The target is an ACT domain-containing protein from Bacillota.

Target sequence: MENQKHFLVSADAVPPVFSKVLKAKELLATNQAKDVTEAVKLVGISRSVYYKYYRKVQGFSSVTYGRKASLNIHMKNEKGTLSKTLDLFASYNMNVLTIFQGLAIHSVAIVQLMLDISESTTDLSVILKKLEKMDNIIGVELQNVE

Starting binder sequence: QLFWYLEFDESISPESQSEILKRAANFLESAQARSERATRKELKEIKKEIRRFIKELAEKYGDKFRMFANLNAN

Every structure and every effect on binding described here comes from computation rather than experiment.

Following Glu7→Tyr, the first mutant shows impaired predicted binding. Glu7, in the binder's first strand, lies against the target's Thr98, but with tyrosine the complex cannot be modelled reliably. The ring may be too bulky for this site. The starting design remains the running best.

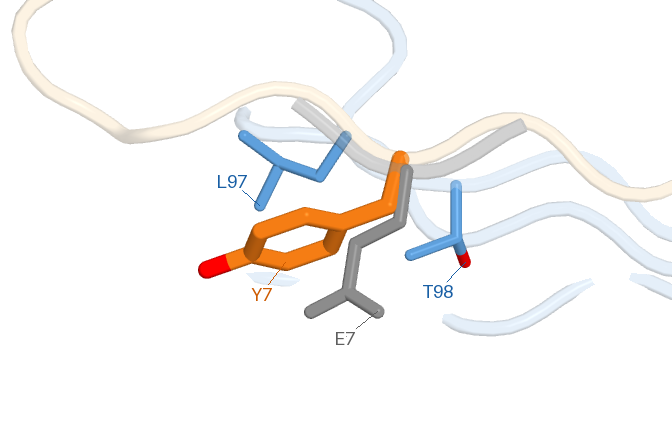
Glu7→Tyr near target Leu97 and Thr98, with the old side chain gray, the new one orange and target residues blue. Only one of the repeated predictions is pictured each time, with dashes for its possible hydrogen bonds; the discussion ignores those that don't recur across predictions.

The model says that Gln1→Gly with Lys22→Tyr strengthens the interface. Lys22, in the binder's first helix, has no stable contact, whereas tyrosine rests against target Leu86 and Asp87, hydrogen-bonding to both backbones and to the Asp87 side chain. Glycine gives up Gln1's hydrogen bond to the target's Ala104 backbone and only grazes Leu103, and binder Glu29 loses its bond to target Ser83. Tyrosine, offering both a ring and a hydroxyl, is the likelier contributor, though it is not tested alone. Both edits are kept.

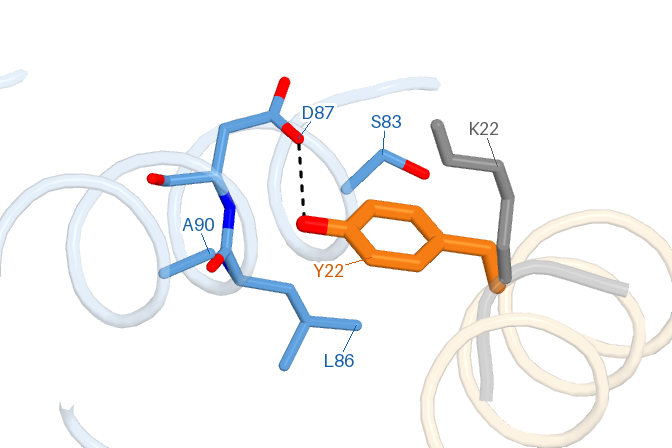
Lys22→Tyr beside target Ser83, Leu86, Asp87 and Ala90.

Introduced into the running best, Leu2→Phe and Leu6→Met produce a large predicted loss in binding. Binder Leu2 only brushes target residues Gln101 to Leu103, while Leu6 pairs its backbone with target Ile99 and leans on that residue. The mutant has no dependable bound structure, so neither edit can be singled out, and both are dropped.

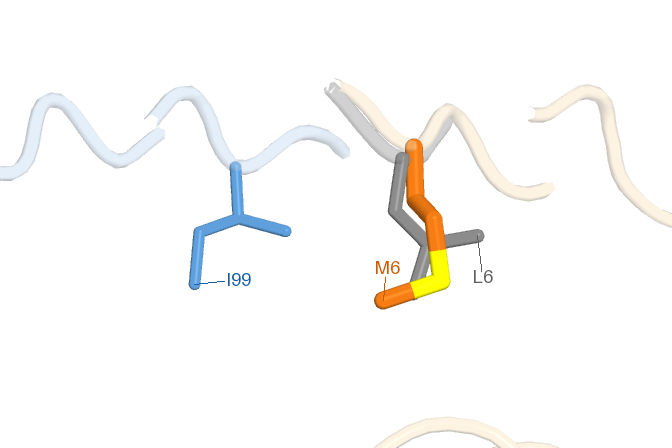
Leu6→Met beside target Ile99.

Following Leu21→Thr and Asn26→Gln, modelled binding is impaired. On the binder's helix, Leu21 covers target Leu86 and Val96, but the smaller threonine reaches only Leu86. Asn26 hydrogen-bonds to target Ser83, which the longer glutamine merely skims. Binder Leu6 also loses its packing with Ile99. New contacts, from binder Phe8 to Leu97 and Glu29 to Ser83, apparently fail to compensate, and the pair is discarded.

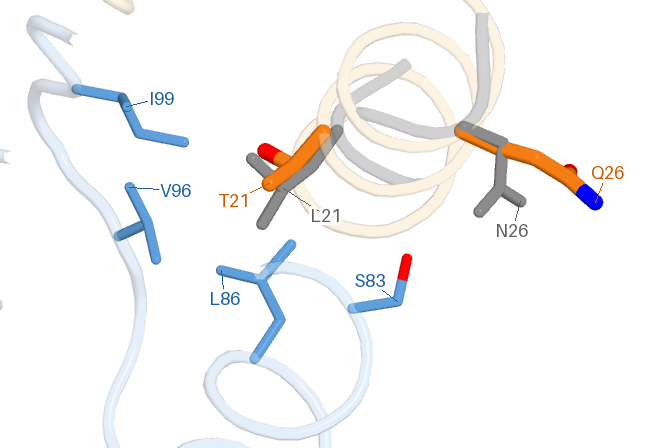
Leu21→Thr and Asn26→Gln with target Ser83, Leu86, Val96 and Ile99.

According to the model, Glu29→Gln weakens the interface. Binder Glu29 hydrogen-bonds to the backbones of target Gly80 and Leu82, where a loop enters a helix. Glutamine keeps the bond and the packing with Leu82 but loses Gly80, while packing against target Ile99 passes from binder Leu6 to Leu21. These small shifts do not clearly explain the result. The running best is unchanged.

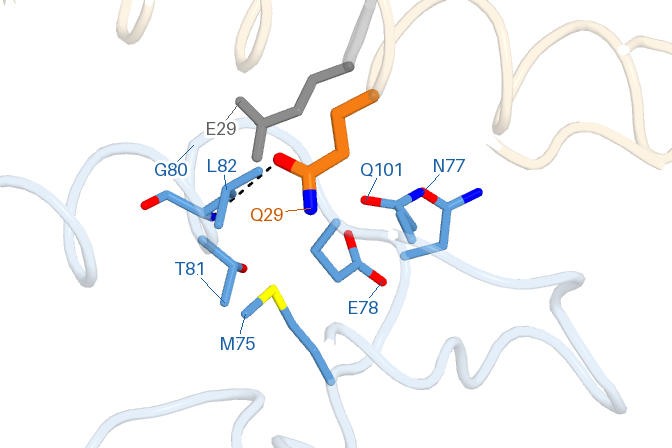
Glu29→Gln among target Asn77, Gly80, Thr81, Leu82 and their neighbours.

Introduced together, Leu6→Ser and Glu29→Leu produce a large loss in computed binding, and the binder can no longer be placed with confidence. Serine removes most of the hydrophobic side chain beside target Ile99, and leucine cannot form side-chain hydrogen bonds to the Gly80 and Leu82 backbones. Either could be responsible, and neither is kept.

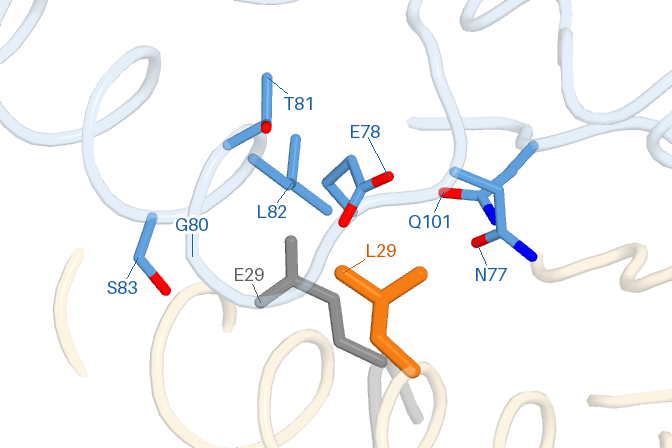
Glu29→Leu, laid onto the earlier design's pose, near target Gly80, Thr81 and Leu82.

Following Leu6→Val and Leu21→Met, predicted binding is greatly impaired. The two binder leucines meet a hydrophobic patch made of target Ile99, Leu86 and Val96. Both replacements are nonpolar, yet no reliable complex emerges, which suggests that shape matters for at least one of these positions. Both leucines stay.

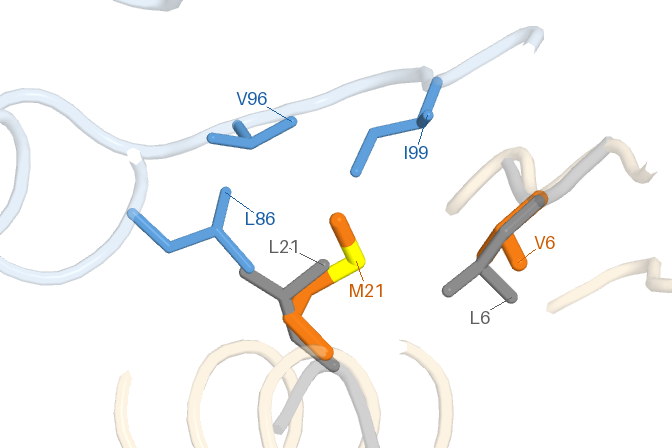
Leu21→Met and Leu6→Val with target Leu86, Val96 and Ile99.

The model says that Leu21→Arg greatly weakens the interface. The bound arrangement becomes uncertain, plausibly because a long, charged side chain is costly to bury against target Leu86 and Val96, where leucine fits. The edit is rejected.

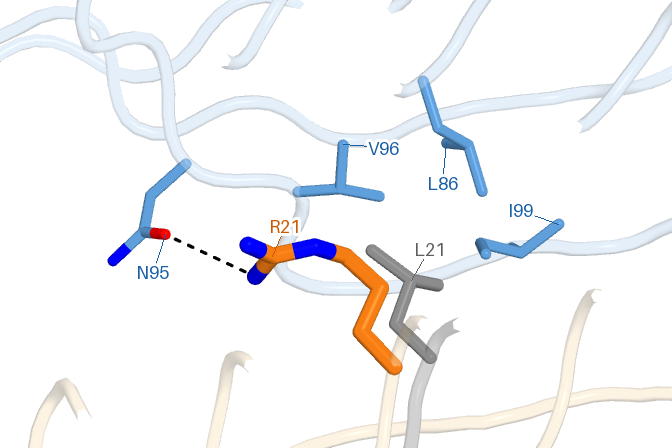
Leu21→Arg facing target Leu86, Asn95, Val96 and Ile99.

Introduced into the running best, Gln17→Val and Glu36→Arg produce a large predicted loss in binding. From opposite ends of the binder's helix, Gln17 hydrogen-bonds to the target's Val96 backbone and Glu36 to Asn77. Valine has no polar group, and arginine reverses the charge, but without a trustworthy structure their effects cannot be separated. Both are dropped.

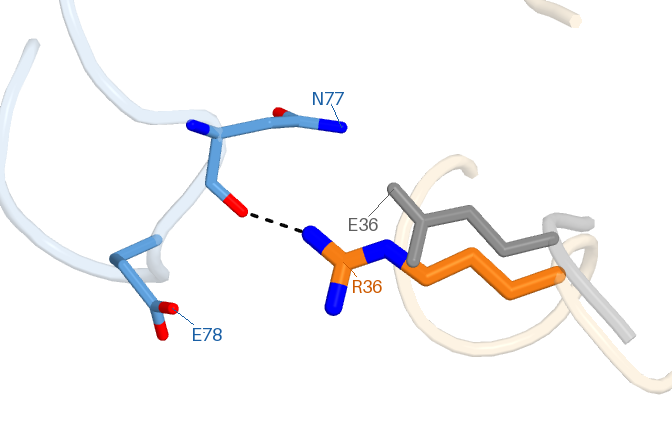
Glu36→Arg near target Asn77 and Glu78.

Following Phe3→Trp and Ala33→Val, the complex shows improved predicted binding. On the binder's strand, tryptophan lies over target Phe100, Gly102 and Leu103, as phenylalanine does. On the helix, valine just reaches target Asn77, where alanine has no lasting contact. Each larger side chain may bury more surface, though their shares are unknown. This mutant becomes the running best.

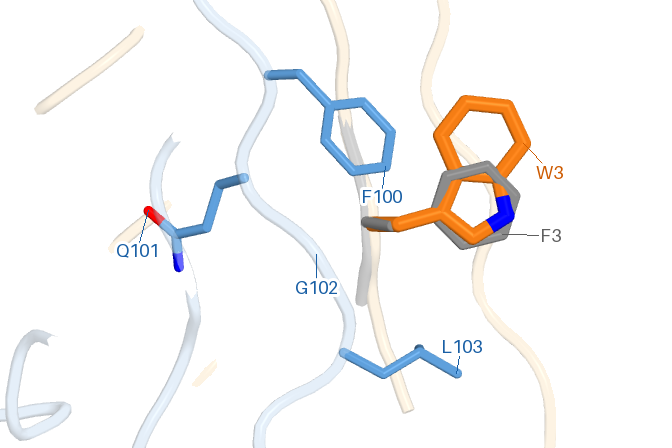
Phe3→Trp with target Phe100, Gln101, Gly102 and Leu103.

In the model, Phe8→Ile leaves the strength of the interface about the same. Either residue pairs its backbone with target Leu97, an interaction that needs no aromatic ring. Binder Glu10 and Gln17 gain packing with target Leu97 and Asn95, respectively, while Leu6 loses Ile99 and Leu21 loses Leu86. These shifts may cancel, and the running best retains Phe8.

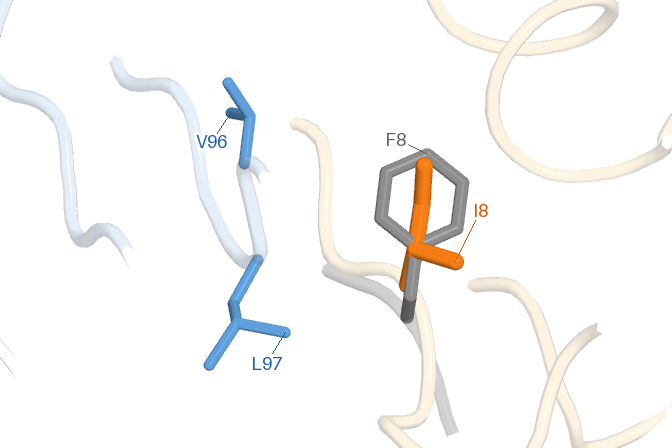
Phe8→Ile beside target Val96 and Leu97.

Introduced into the running best, Glu29→Ile produces a large loss in modelled binding. Glutamate's hydrogen bonds and packing with target Gly80 and Leu82 disappear, and isoleucine makes only glancing contact with Asn77 and Lys79. This stretch of target backbone seems to need a polar partner, so the edit is discarded.

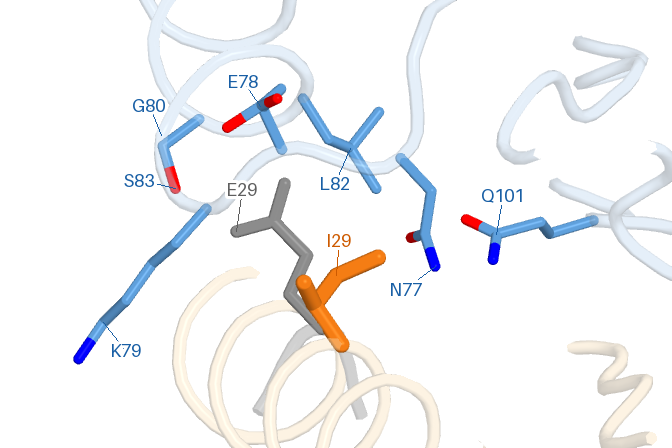
Glu29→Ile near target Asn77, Lys79, Gly80 and Leu82.

Following Glu29→Gln, now in a binder carrying Trp3 and Val33, predicted binding improves. Glutamine again loses target Gly80, but this time it hydrogen-bonds to the backbones of both Thr81 and Leu82. Binder Trp4 gains a hydrogen bond to target Gln101, Gln32 gains packing with that residue, and Phe8 settles against Leu97. The same edit scored worse earlier, so its value appears to depend on the surrounding binder residues. It is carried forward.

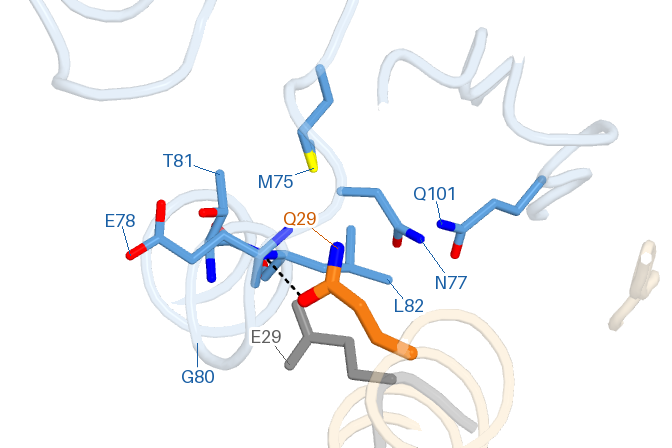
Glu29→Gln with target Gly80, Thr81, Leu82 and Gln101.

The model says that Gln32→Ser strengthens the interface. Binder Gln32 lies against target Asn77 and Gln101 and hydrogen-bonds to Gln101 and the Gly102 backbone. Serine instead bonds to Asn77 through both its side chain and its backbone. A helical turn away, binder Glu36 gains packing with target Ala104 and a bond to the Ser107 backbone. The shorter residue may let this end of the helix sit closer, and it joins the running best.

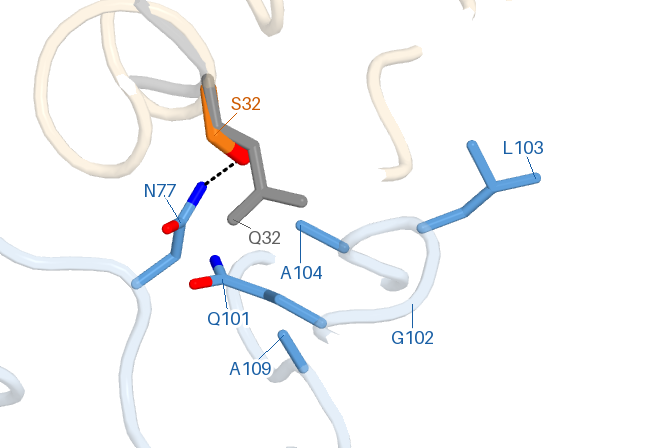
Gln32→Ser among target Asn77, Gln101, Gly102 and Ala104.

Introduced together, Gly1→Gln, Tyr22→Thr and Val33→Ala produce a large predicted loss in binding. Gln1 recovers its contacts with target Leu103 and Ala104, and binder Tyr5 gains Thr98. However, threonine loses all of tyrosine's interactions with target Leu86 and Asp87, alanine keeps Asn77 but loses Glu78, and binder Leu21 leaves Ile99. Removing the tyrosine is the most plausible cause, although the other edits may contribute. None is kept.

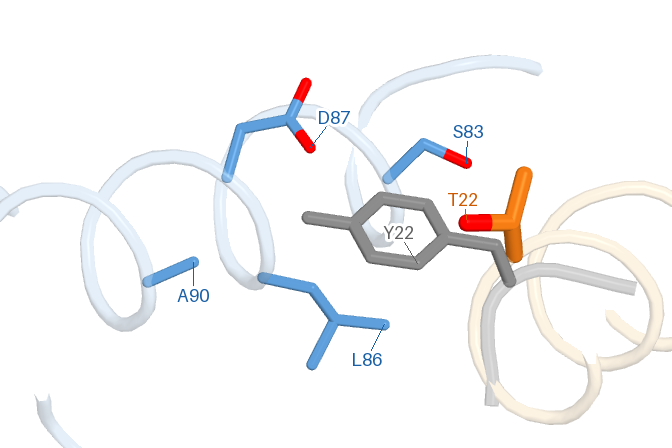
Tyr22→Thr beside target Ser83, Leu86, Asp87 and Ala90.

Following Asn26→Gln and Glu36→Arg, computed binding is greatly impaired. Gln26 again fails to hydrogen-bond to target Ser83. Binder Glu36 bonds to target Asn77 and Ser107 and nestles against Ala104 and Ser107, whereas arginine retains only a bond to Ser107. Binder Ser32 also loses its backbone bond to Asn77. Both edits appear to erode polar contacts, though neither is tested alone, and both are rejected.

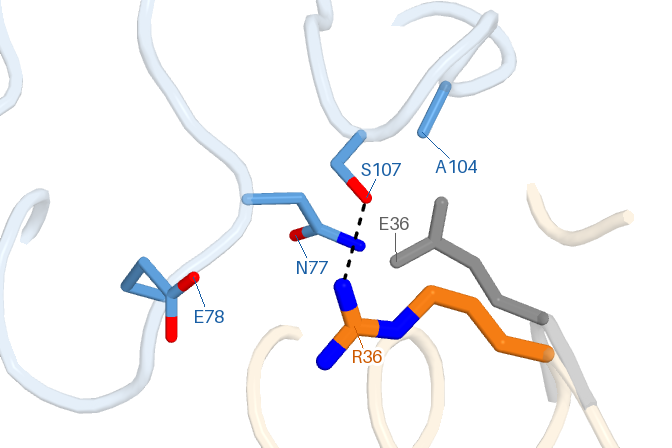
Glu36→Arg with target Asn77, Glu78, Ala104 and Ser107.

The model says that Phe8→Ile, Val33→Gln and Lys64→Gly together strengthen the interface. Gln33 preserves valine's packing with target Asn77 and Glu78 and adds a hydrogen bond to the Lys79 backbone. Ile8 keeps its backbone pairing with target Leu97 but loses the packing there, and position 64, in a binder loop, has no persistent target contact with either residue. Binder Tyr5 and Glu10 gain packing with Thr98 and Leu97, respectively, although Glu10 nears the like-charged target Asp116 and Gln17 loses its bond to Val96. Since Phe8→Ile alone was roughly neutral earlier, Gln33 is a reasonable but unproven source of the gain. All three edits are kept.

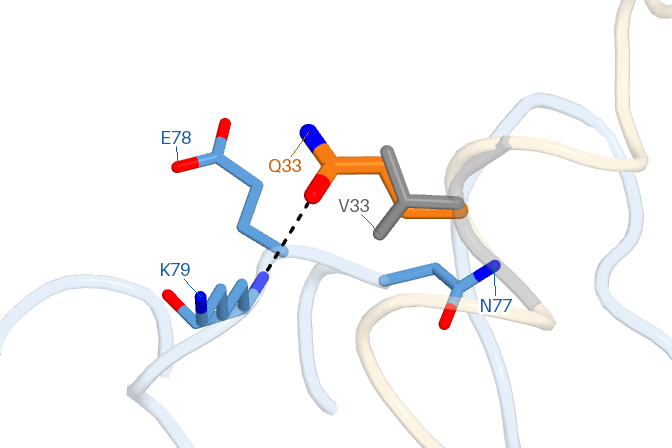
Val33→Gln beside target Asn77, Glu78 and Lys79.

This mutant is the best overall, with a confidently modelled interface and far better predicted binding than the starting design. It carries Gln1→Gly, Phe3→Trp, Phe8→Ile, Lys22→Tyr, Glu29→Gln, Gln32→Ser, Val33→Gln in place of the original Ala33, and Lys64→Gly.

Final binder sequence: GLWWYLEIDESISPESQSEILYRAANFLQSASQRSERATRKELKEIKKEIRRFIKELAEKYGDGFRMFANLNAN

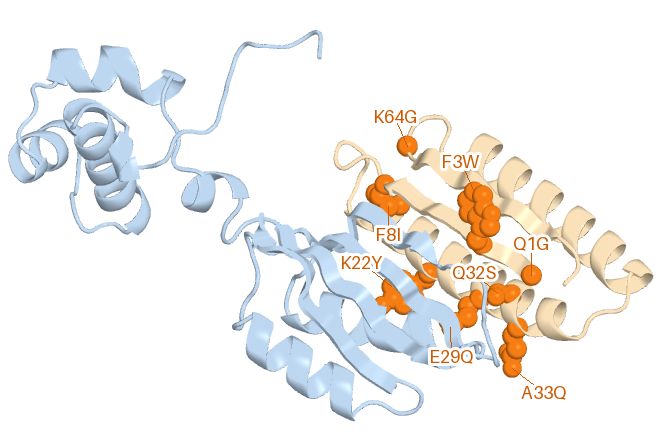
The final complex, with the target pale blue, the binder pale orange and side chains that differ from the start as orange spheres.

Against this target, the predictions favor a binder that presents a strand and a helix together. The strand pairs through the backbones of binder positions 4, 6 and 8 with target Gln101, Ile99 and Leu97. Aromatic side chains at positions 3 to 5 cover target Phe100, Leu103, Leu82 and Ile99, and position 8 accepts either phenylalanine or isoleucine. On the helix, the predictions favor Leu21 against the hydrophobic Leu86, Val96 and Ile99, and Tyr22 against Leu86 and Asp87. Further along, they favor polar residues of suitable length: Asn26 for target Ser83, glutamine or glutamate at 29 (depending on context) for the backbone around Leu82, a small serine at 32 for Asn77, Gln33 for the Lys79 backbone, and Glu36 for Asn77 and Ser107.

The predictions disfavor tyrosine at binder position 7, arginine at 21 and a hydrophobic residue such as isoleucine at 29. Replacing Leu6, Tyr22, Asn26 or Glu36 also looks risky, though those positions are changed only in combination with other edits.